Side-chain preferences of a minibinder designed against FliT

The target was the flagellar protein FliT from Rhodanobacter sp., possibly a single domain of it, with the sequence: MSDSGPPDLDRAVQLIGQMLDAARVGDWPRVTSLQPECDALLRRRYPAGESTRQVLLALQAQHRNLSELVAQARDGIARELARHAQTHRALSAYLDSSGAR

The starting design was a minibinder of 66 residues: MGSRLTKELTLAMAEAMEEAVPDDPELFERARRIREKLERGEGDIKDLLEEAERLRREIKEKFSAS

The two are predicted to dock like this:
Amino acid sequence: MSDSGPPDLDRAVQLIGQMLDAARVGDWPRVTSLQPECDALLRRRYPAGESTRQVLLALQAQHRNLSELVAQARDGIARELARHAQTHRALSAYLDSSGAR
Amino acid sequence: MGSRLTKELTLAMAEAMEEAVPDDPELFERARRIREKLERGEGDIKDLLEEAERLRREIKEKFSAS
């Protein structure tokens, strides 16, 4: 009995959830490994129907959530590295100017 | 294509790392190479992400030692 929708659609739901979980903990290699199968499943044609349409729209929204997590990670990483470099330069300059006379 | 998201992330990491280590030629060149490959669409995105994450960790360890 397969009235609950195609198995490919159920798998896409599982994959996007795994990708979101990985992104939340910063496991980007896992996100990258899962993306091709998820994208392929989302590109398939599914039987017409309101329940299928609602699931596909929800998956699309979850993919947008993933994009937002990526953008946030990008900004956070860039700020972290810039802050460390600035602190290192400031400390080095302070130590030089304080002079060990 | 769905790998575009992690390509954008890895590109931003490489750019940030280039700016973080201008005085360390070996680390700078590694970050620059990653960025250039991503801009030209060369190489495997998973391999470049893993290389970028290793390089990011090395840079953080350098700054933690100071």

The site lay on the target's helices, where nonpolar residues such as W28, L66, V70 and I77 were mixed with polar and charged ones. The binder met it with its first and third helices. From the first, L5 rested on target L66, S67 and V70, L9 on W28, A73 and R74, and M13 on I77. From the third, L49 lay against target W28 and P29, K60 formed a salt bridge with E80, and F63 reached H84, A85 and H88. All structures and binding outcomes here came from computation, and none was measured. Each candidate was made from the best design so far, the incumbent, and compared with it.

The first candidate combined L5S and M13V, and it scored far below the starting design. In the binder's first helix, L5 had covered target L66, S67 and V70, and M13 had touched I77. The variant could not be placed with confidence. Both mutations shortened nonpolar side chains, which plausibly removed needed packing, but their effects could not be separated.

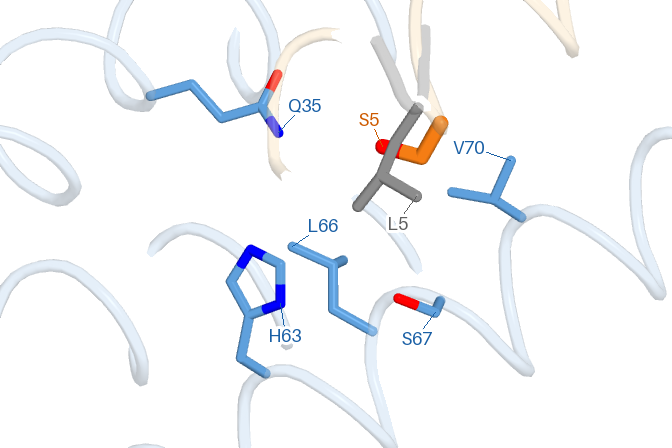
L5S, with the variant laid onto the earlier pose, is shown with the old side chain in gray, the new one in orange and target Q35, H63, L66, S67 and V70 in blue. Dashes in these pictures mark polar contacts in a single prediction; only those that persist from model to model count as bonds in the text.

F63L, near the end of the binder's third helix, was computed to be favorable and became the incumbent. Leucine kept the phenylalanine's contacts with target H84, A85 and H88, while binder T6 gained packing against V31 and binder R56 against L81. The smaller side chain may have let the helices settle more closely on the target.

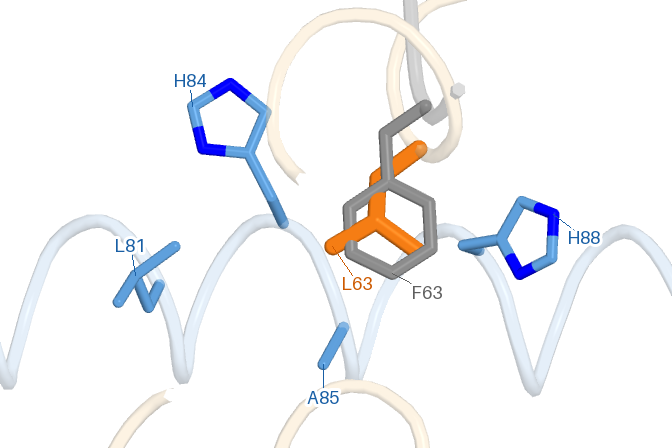
F63L is shown beside target L81, H84, A85 and H88.

R56F scored below the incumbent and was set aside. The arginine, in the third helix, had lain against target I77 and L81 and paired its charge with E80. Phenylalanine kept the packing without the salt bridge, and binder A16 lost contact with target A78. A rigid nonpolar ring may have been poorly suited to a place beside a carboxylate.

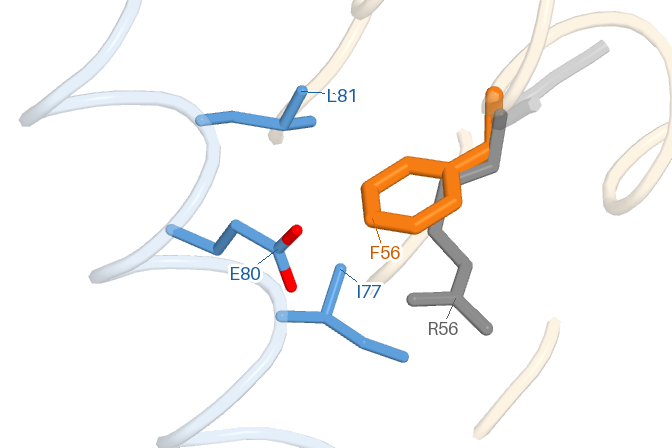
R56F is shown with target I77, E80 and L81.

The pair L9F and E53K was computed to be strongly unfavorable. Binder L9 had been seated among target W28, A73 and R74, whereas E53 had only grazed G26, W28 and P29. No reliable pose emerged. Crowding by the larger ring was a plausible cause, although the charge reversal at position 53 could also have contributed.

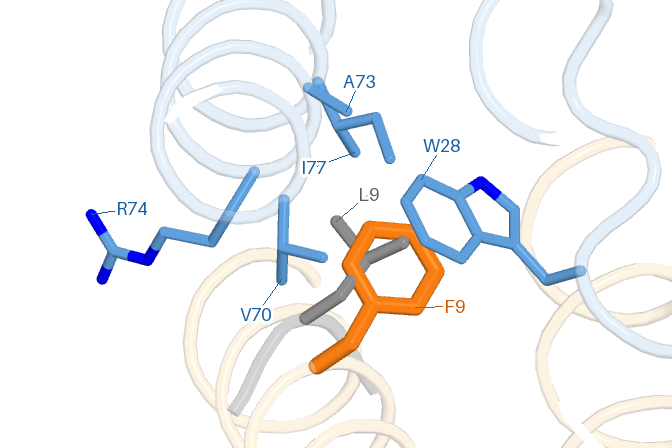
L9F is shown among target W28, V70, A73, R74 and I77.

M1S with G2V, at the binder's N terminus, scored above the incumbent, and both were carried forward. G2 had made little contact, but valine packed against target M19 and Q35 and formed a backbone hydrogen bond to D39. Position 1 stayed peripheral, shifting from target R43 toward D39 and H63, and binder L5 lost contact with V70. The new packing offered the readier explanation, though valine was not tested alone.

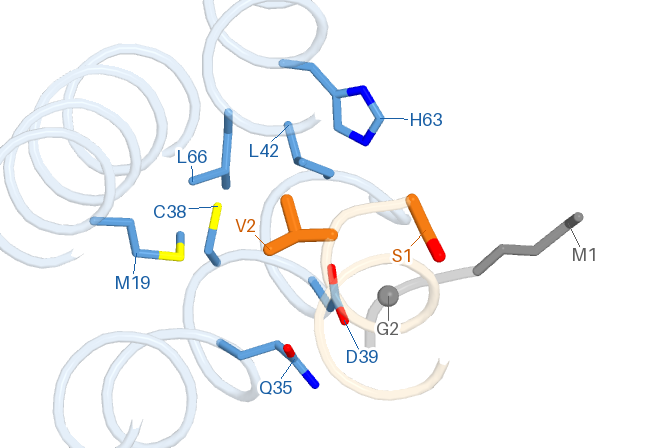
G2V and M1S are shown near target M19, Q35, C38, D39, L42, H63 and L66.

A candidate carrying M17V and A20Y fell far below the incumbent. Both binder residues had been at the fringe of the interface, M17 near target L81 and A20 near L81 and A85, and the variant had no dependable pose. Tyrosine may have been too bulky, or valine may have weakened the helix. The sparse contacts did not settle the matter.

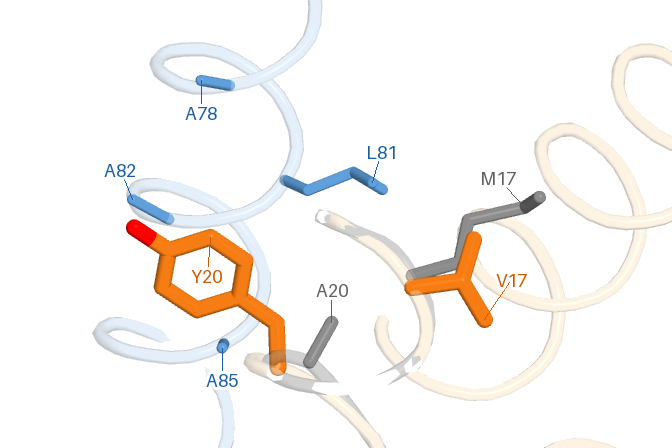
A20Y and M17V are shown with target A78, L81, A82 and A85.

S1D together with V2A was computed to be very unfavorable. Alanine lost the valine's packing on target M19 and Q35, though it touched D39 and made backbone hydrogen bonds to Q35 and D39. Binder S3 lost its own backbone bond to D39. The new aspartate lay near target D39 and R43, so repulsion from D39 may have mattered, alone or with the lost packing.

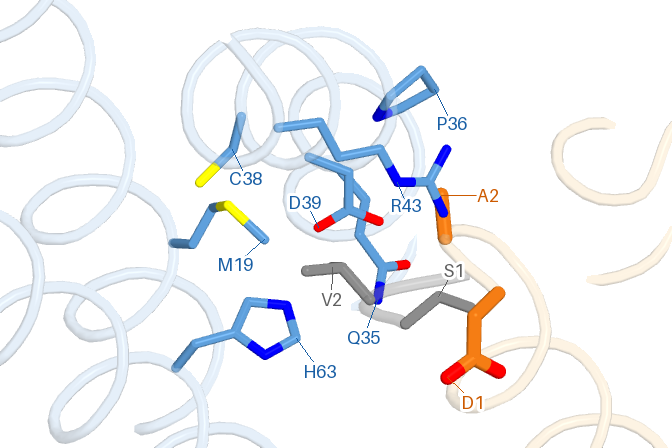
V2A and S1D are shown near target M19, Q35, P36, C38, D39, R43 and H63.

L9M scored far below the incumbent. Methionine still reached target W28 and R74 but no longer packed against A73. Elsewhere, binder L5 regained V70 and binder K46 lost its hydrogen bond to S33. Such a large penalty for a conservative mutation suggested that this spot required the branched shape of leucine as well as its hydrophobicity.

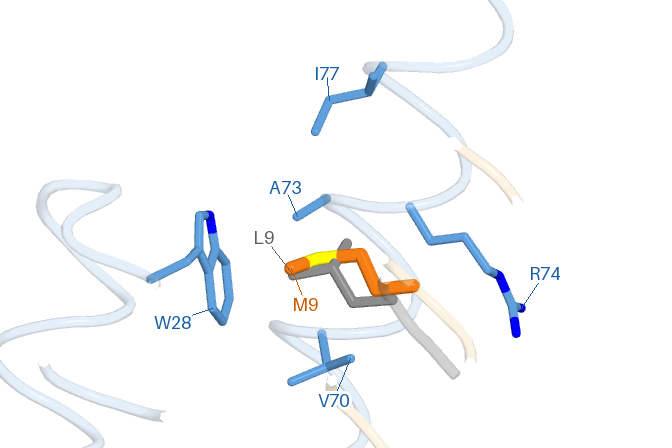
L9M is shown among target W28, V70, A73, R74 and I77.

L5R was also computed to be strongly unfavorable. The leucine had packed against target L66 and S67, and with arginine there the binder could not be confidently positioned. A long, charged side chain was presumably hard to accommodate on this largely nonpolar patch.

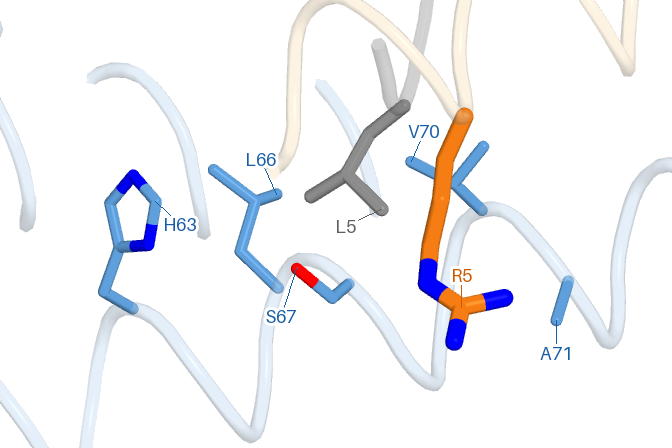
L5R is shown against target H63, L66, S67, V70 and A71.

A12G, in the first helix, scored above the incumbent and replaced it. Alanine had packed against target R74, which glycine scarcely reached. Binder K46 also lost its hydrogen bond to S33, and binder E50 its contact with P29. These losses did not explain the gain, particularly since glycine usually destabilizes a helix.

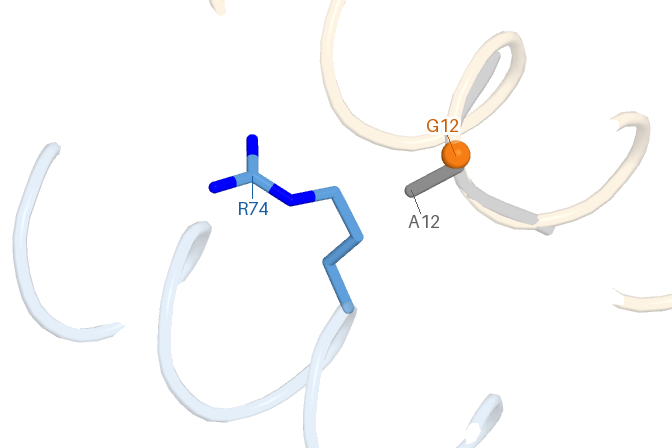
A12G is shown next to target R74.

With L5A and I59V, the design scored far below the incumbent. Binder L5 had spanned target H63, L66 and S67, whereas alanine touched only V70. Binder V2 and T6 lost hydrogen bonds to D39 and Q35, respectively, and new packing on target L66 and P29 evidently did not compensate. Position 59 remained marginal to target L81, so the loss of leucine was the likelier cause, in keeping with the other mutations at position 5.

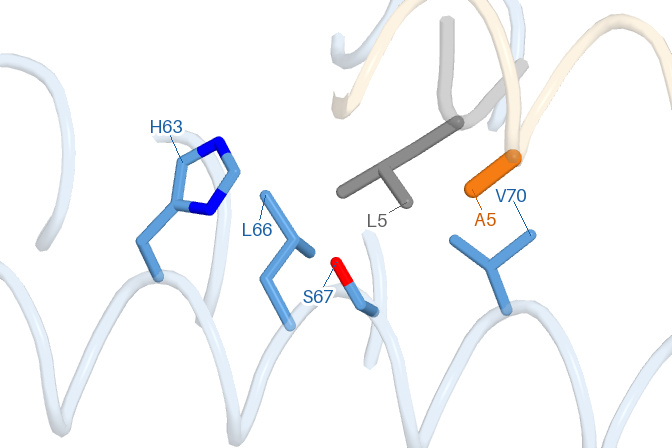
L5A is shown with target H63, L66, S67 and V70.

V2Q scored level with the incumbent and was not retained. Glutamine gave up the valine's packing on target M19, Q35 and D39, and its backbone hydrogen bond went to Q35 in place of D39. Binder T6 moved its hydrogen bond from Q35 to T32, while binder E8 gained contact with R74 and binder L63 a backbone bond to H88. The gains may have offset the losses.

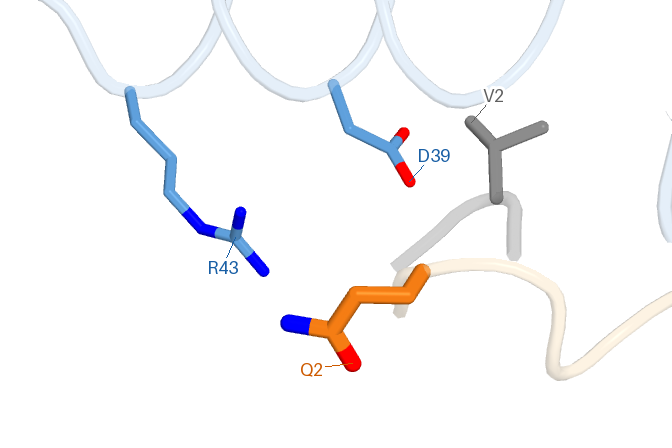
V2Q, with the old binder laid onto the new pose, is shown near target D39 and R43.

S66Y, at the binder's C terminus, was computed to be neutral, and the incumbent stood. Serine had only brushed target H88, whereas tyrosine packed against H88 and L91. Binder K46 lost contact with T32. Extra packing from a probably flexible tail seemed to count for little.

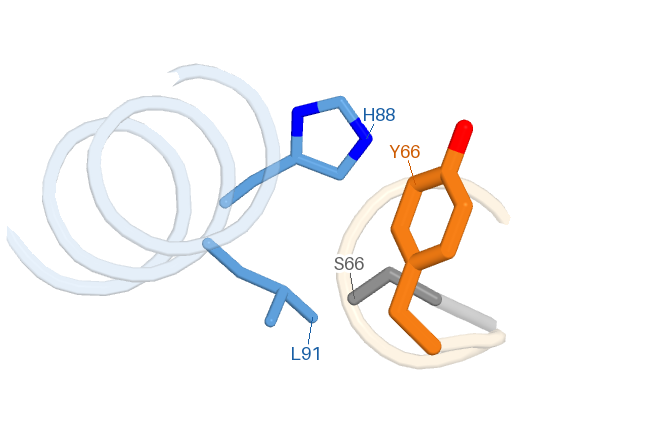
S66Y is shown with target H88 and L91.

S3T with R56Q scored about even with the incumbent, which was kept. Threonine preserved the serine's hydrogen bonds to target D39 but not its backbone bond to Q35. Glutamine lost the arginine's packing on I77 and salt bridge to E80, while binder K46 and L63 gained hydrogen bonds to S33 and H88. The salt bridge thus appeared dispensable here, and its loss alone probably did not account for the R56F result.

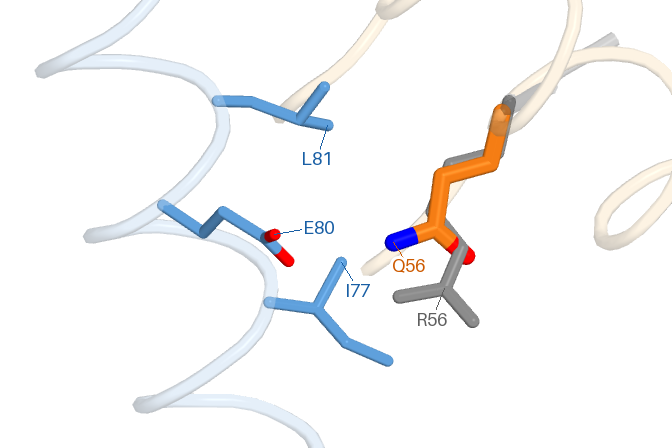
R56Q is shown beside target I77, E80 and L81.

V2H was computed to make no appreciable difference and was dropped. Of the valine's packing partners, histidine kept only target D39, and binder T6 again exchanged Q35 for T32. As with glutamine, contact with target M19 seemed optional. This cast more suspicion on the aspartate in the S1D and V2A pair, without isolating it.

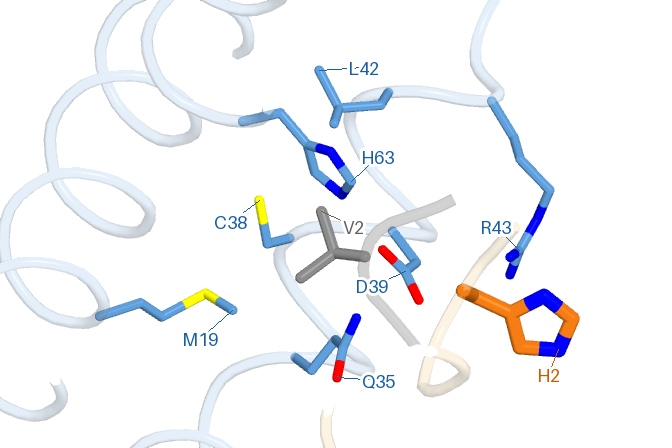
V2H is shown near target M19, Q35, C38, D39, L42, R43 and H63.

E8D scored much the same as the incumbent and was not adopted. Both acids sat on the binder's first helix in only glancing contact with target R74, so shortening the side chain had little to disturb.

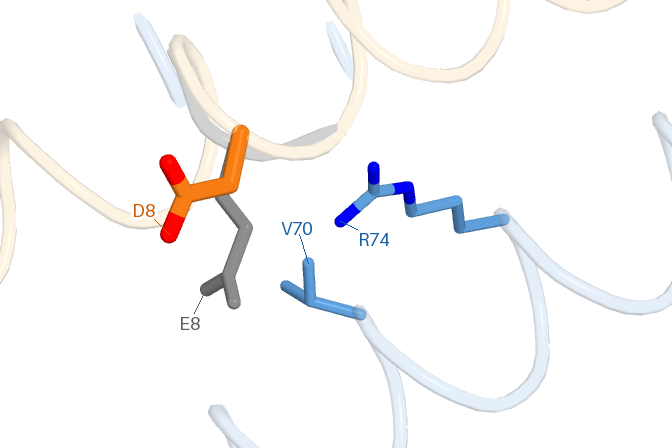
E8D is shown with target V70 and R74.

The combination of L9A and L63W scored far below the incumbent. The two binder leucines had occupied separate patches, L9 at target W28, A73 and R74, and L63 at H84, A85 and H88. No trustworthy pose was found. Alanine may have left a cavity and tryptophan may have crowded its neighbors, and either would have fitted earlier results.

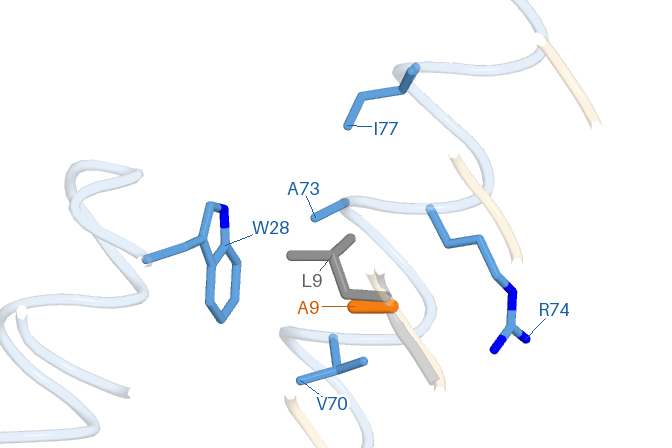
L9A, with the variant laid onto the earlier pose, is shown among target W28, V70, A73, R74 and I77.

T6I with E53M was computed to be favorable and became the incumbent. Isoleucine kept the threonine's packing on target V31, T32 and Q35 without its hydrogen bond to Q35. Methionine packed against target P29, which glutamate had hardly touched and binder L49 now left. Binder V2 gained contact with L66, S3 with Q35, and K46 a hydrogen bond to S33. Both mutations added nonpolar surface, a plausible source of the gain, but neither could be credited alone.

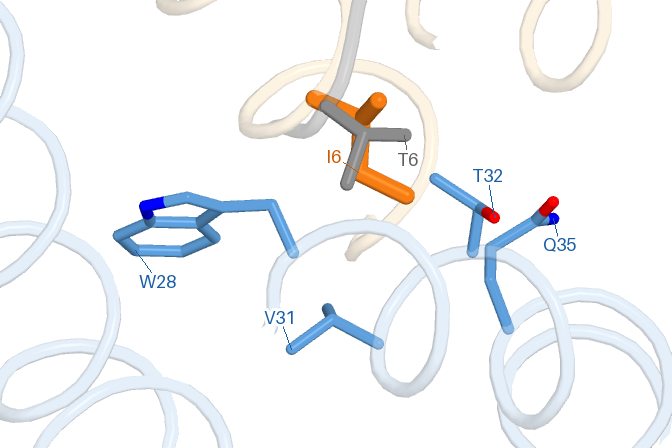
T6I is shown against target W28, V31, T32 and Q35.

The best design overall carried M1S, G2V, T6I, A12G, E53M and F63L. It scored far above the start, and its predicted interface was confident. Its sequence was: SVSRLIKELTLGMAEAMEEAVPDDPELFERARRIREKLERGEGDIKDLLEEAMRLRREIKEKLSAS

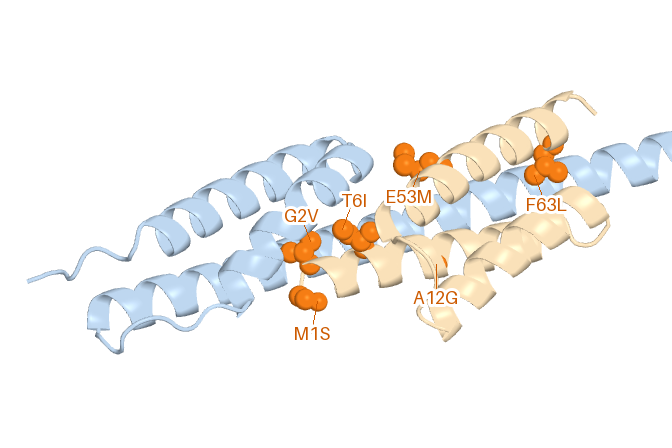
The final complex is shown with the target in pale blue, the binder in pale orange and the side chains that differ from the start as orange spheres.

Taken together, the predictions favored leucine at binder position 9, against target W28, A73 and R74, and at position 5, against target H63, L66 and S67. Every candidate that replaced either scored far lower, including the single mutations L9M and L5R. Leucine was also preferred to phenylalanine at binder position 63, against target H84, A85 and H88. Isoleucine at position 6 and methionine at 53 were favored as a pair, covering target V31, T32, Q35 and P29, and glycine was preferred at 12 for reasons that remained unclear. Around these, binder M13 and L49 supplied packing on target I77 and W28, and R56 and K60 paired with E80.

The predictions were more permissive at the edges, accepting valine, glutamine or histidine at binder position 2, either acid at 8, and serine or tyrosine at 66. They argued against a charge at position 5 and phenylalanine at 56. Less certainly, because these came in paired mutations, they disfavored small residues at 5 and 9, aromatic rings at 9 and 20, tryptophan at 63, and an acidic first residue near target D39.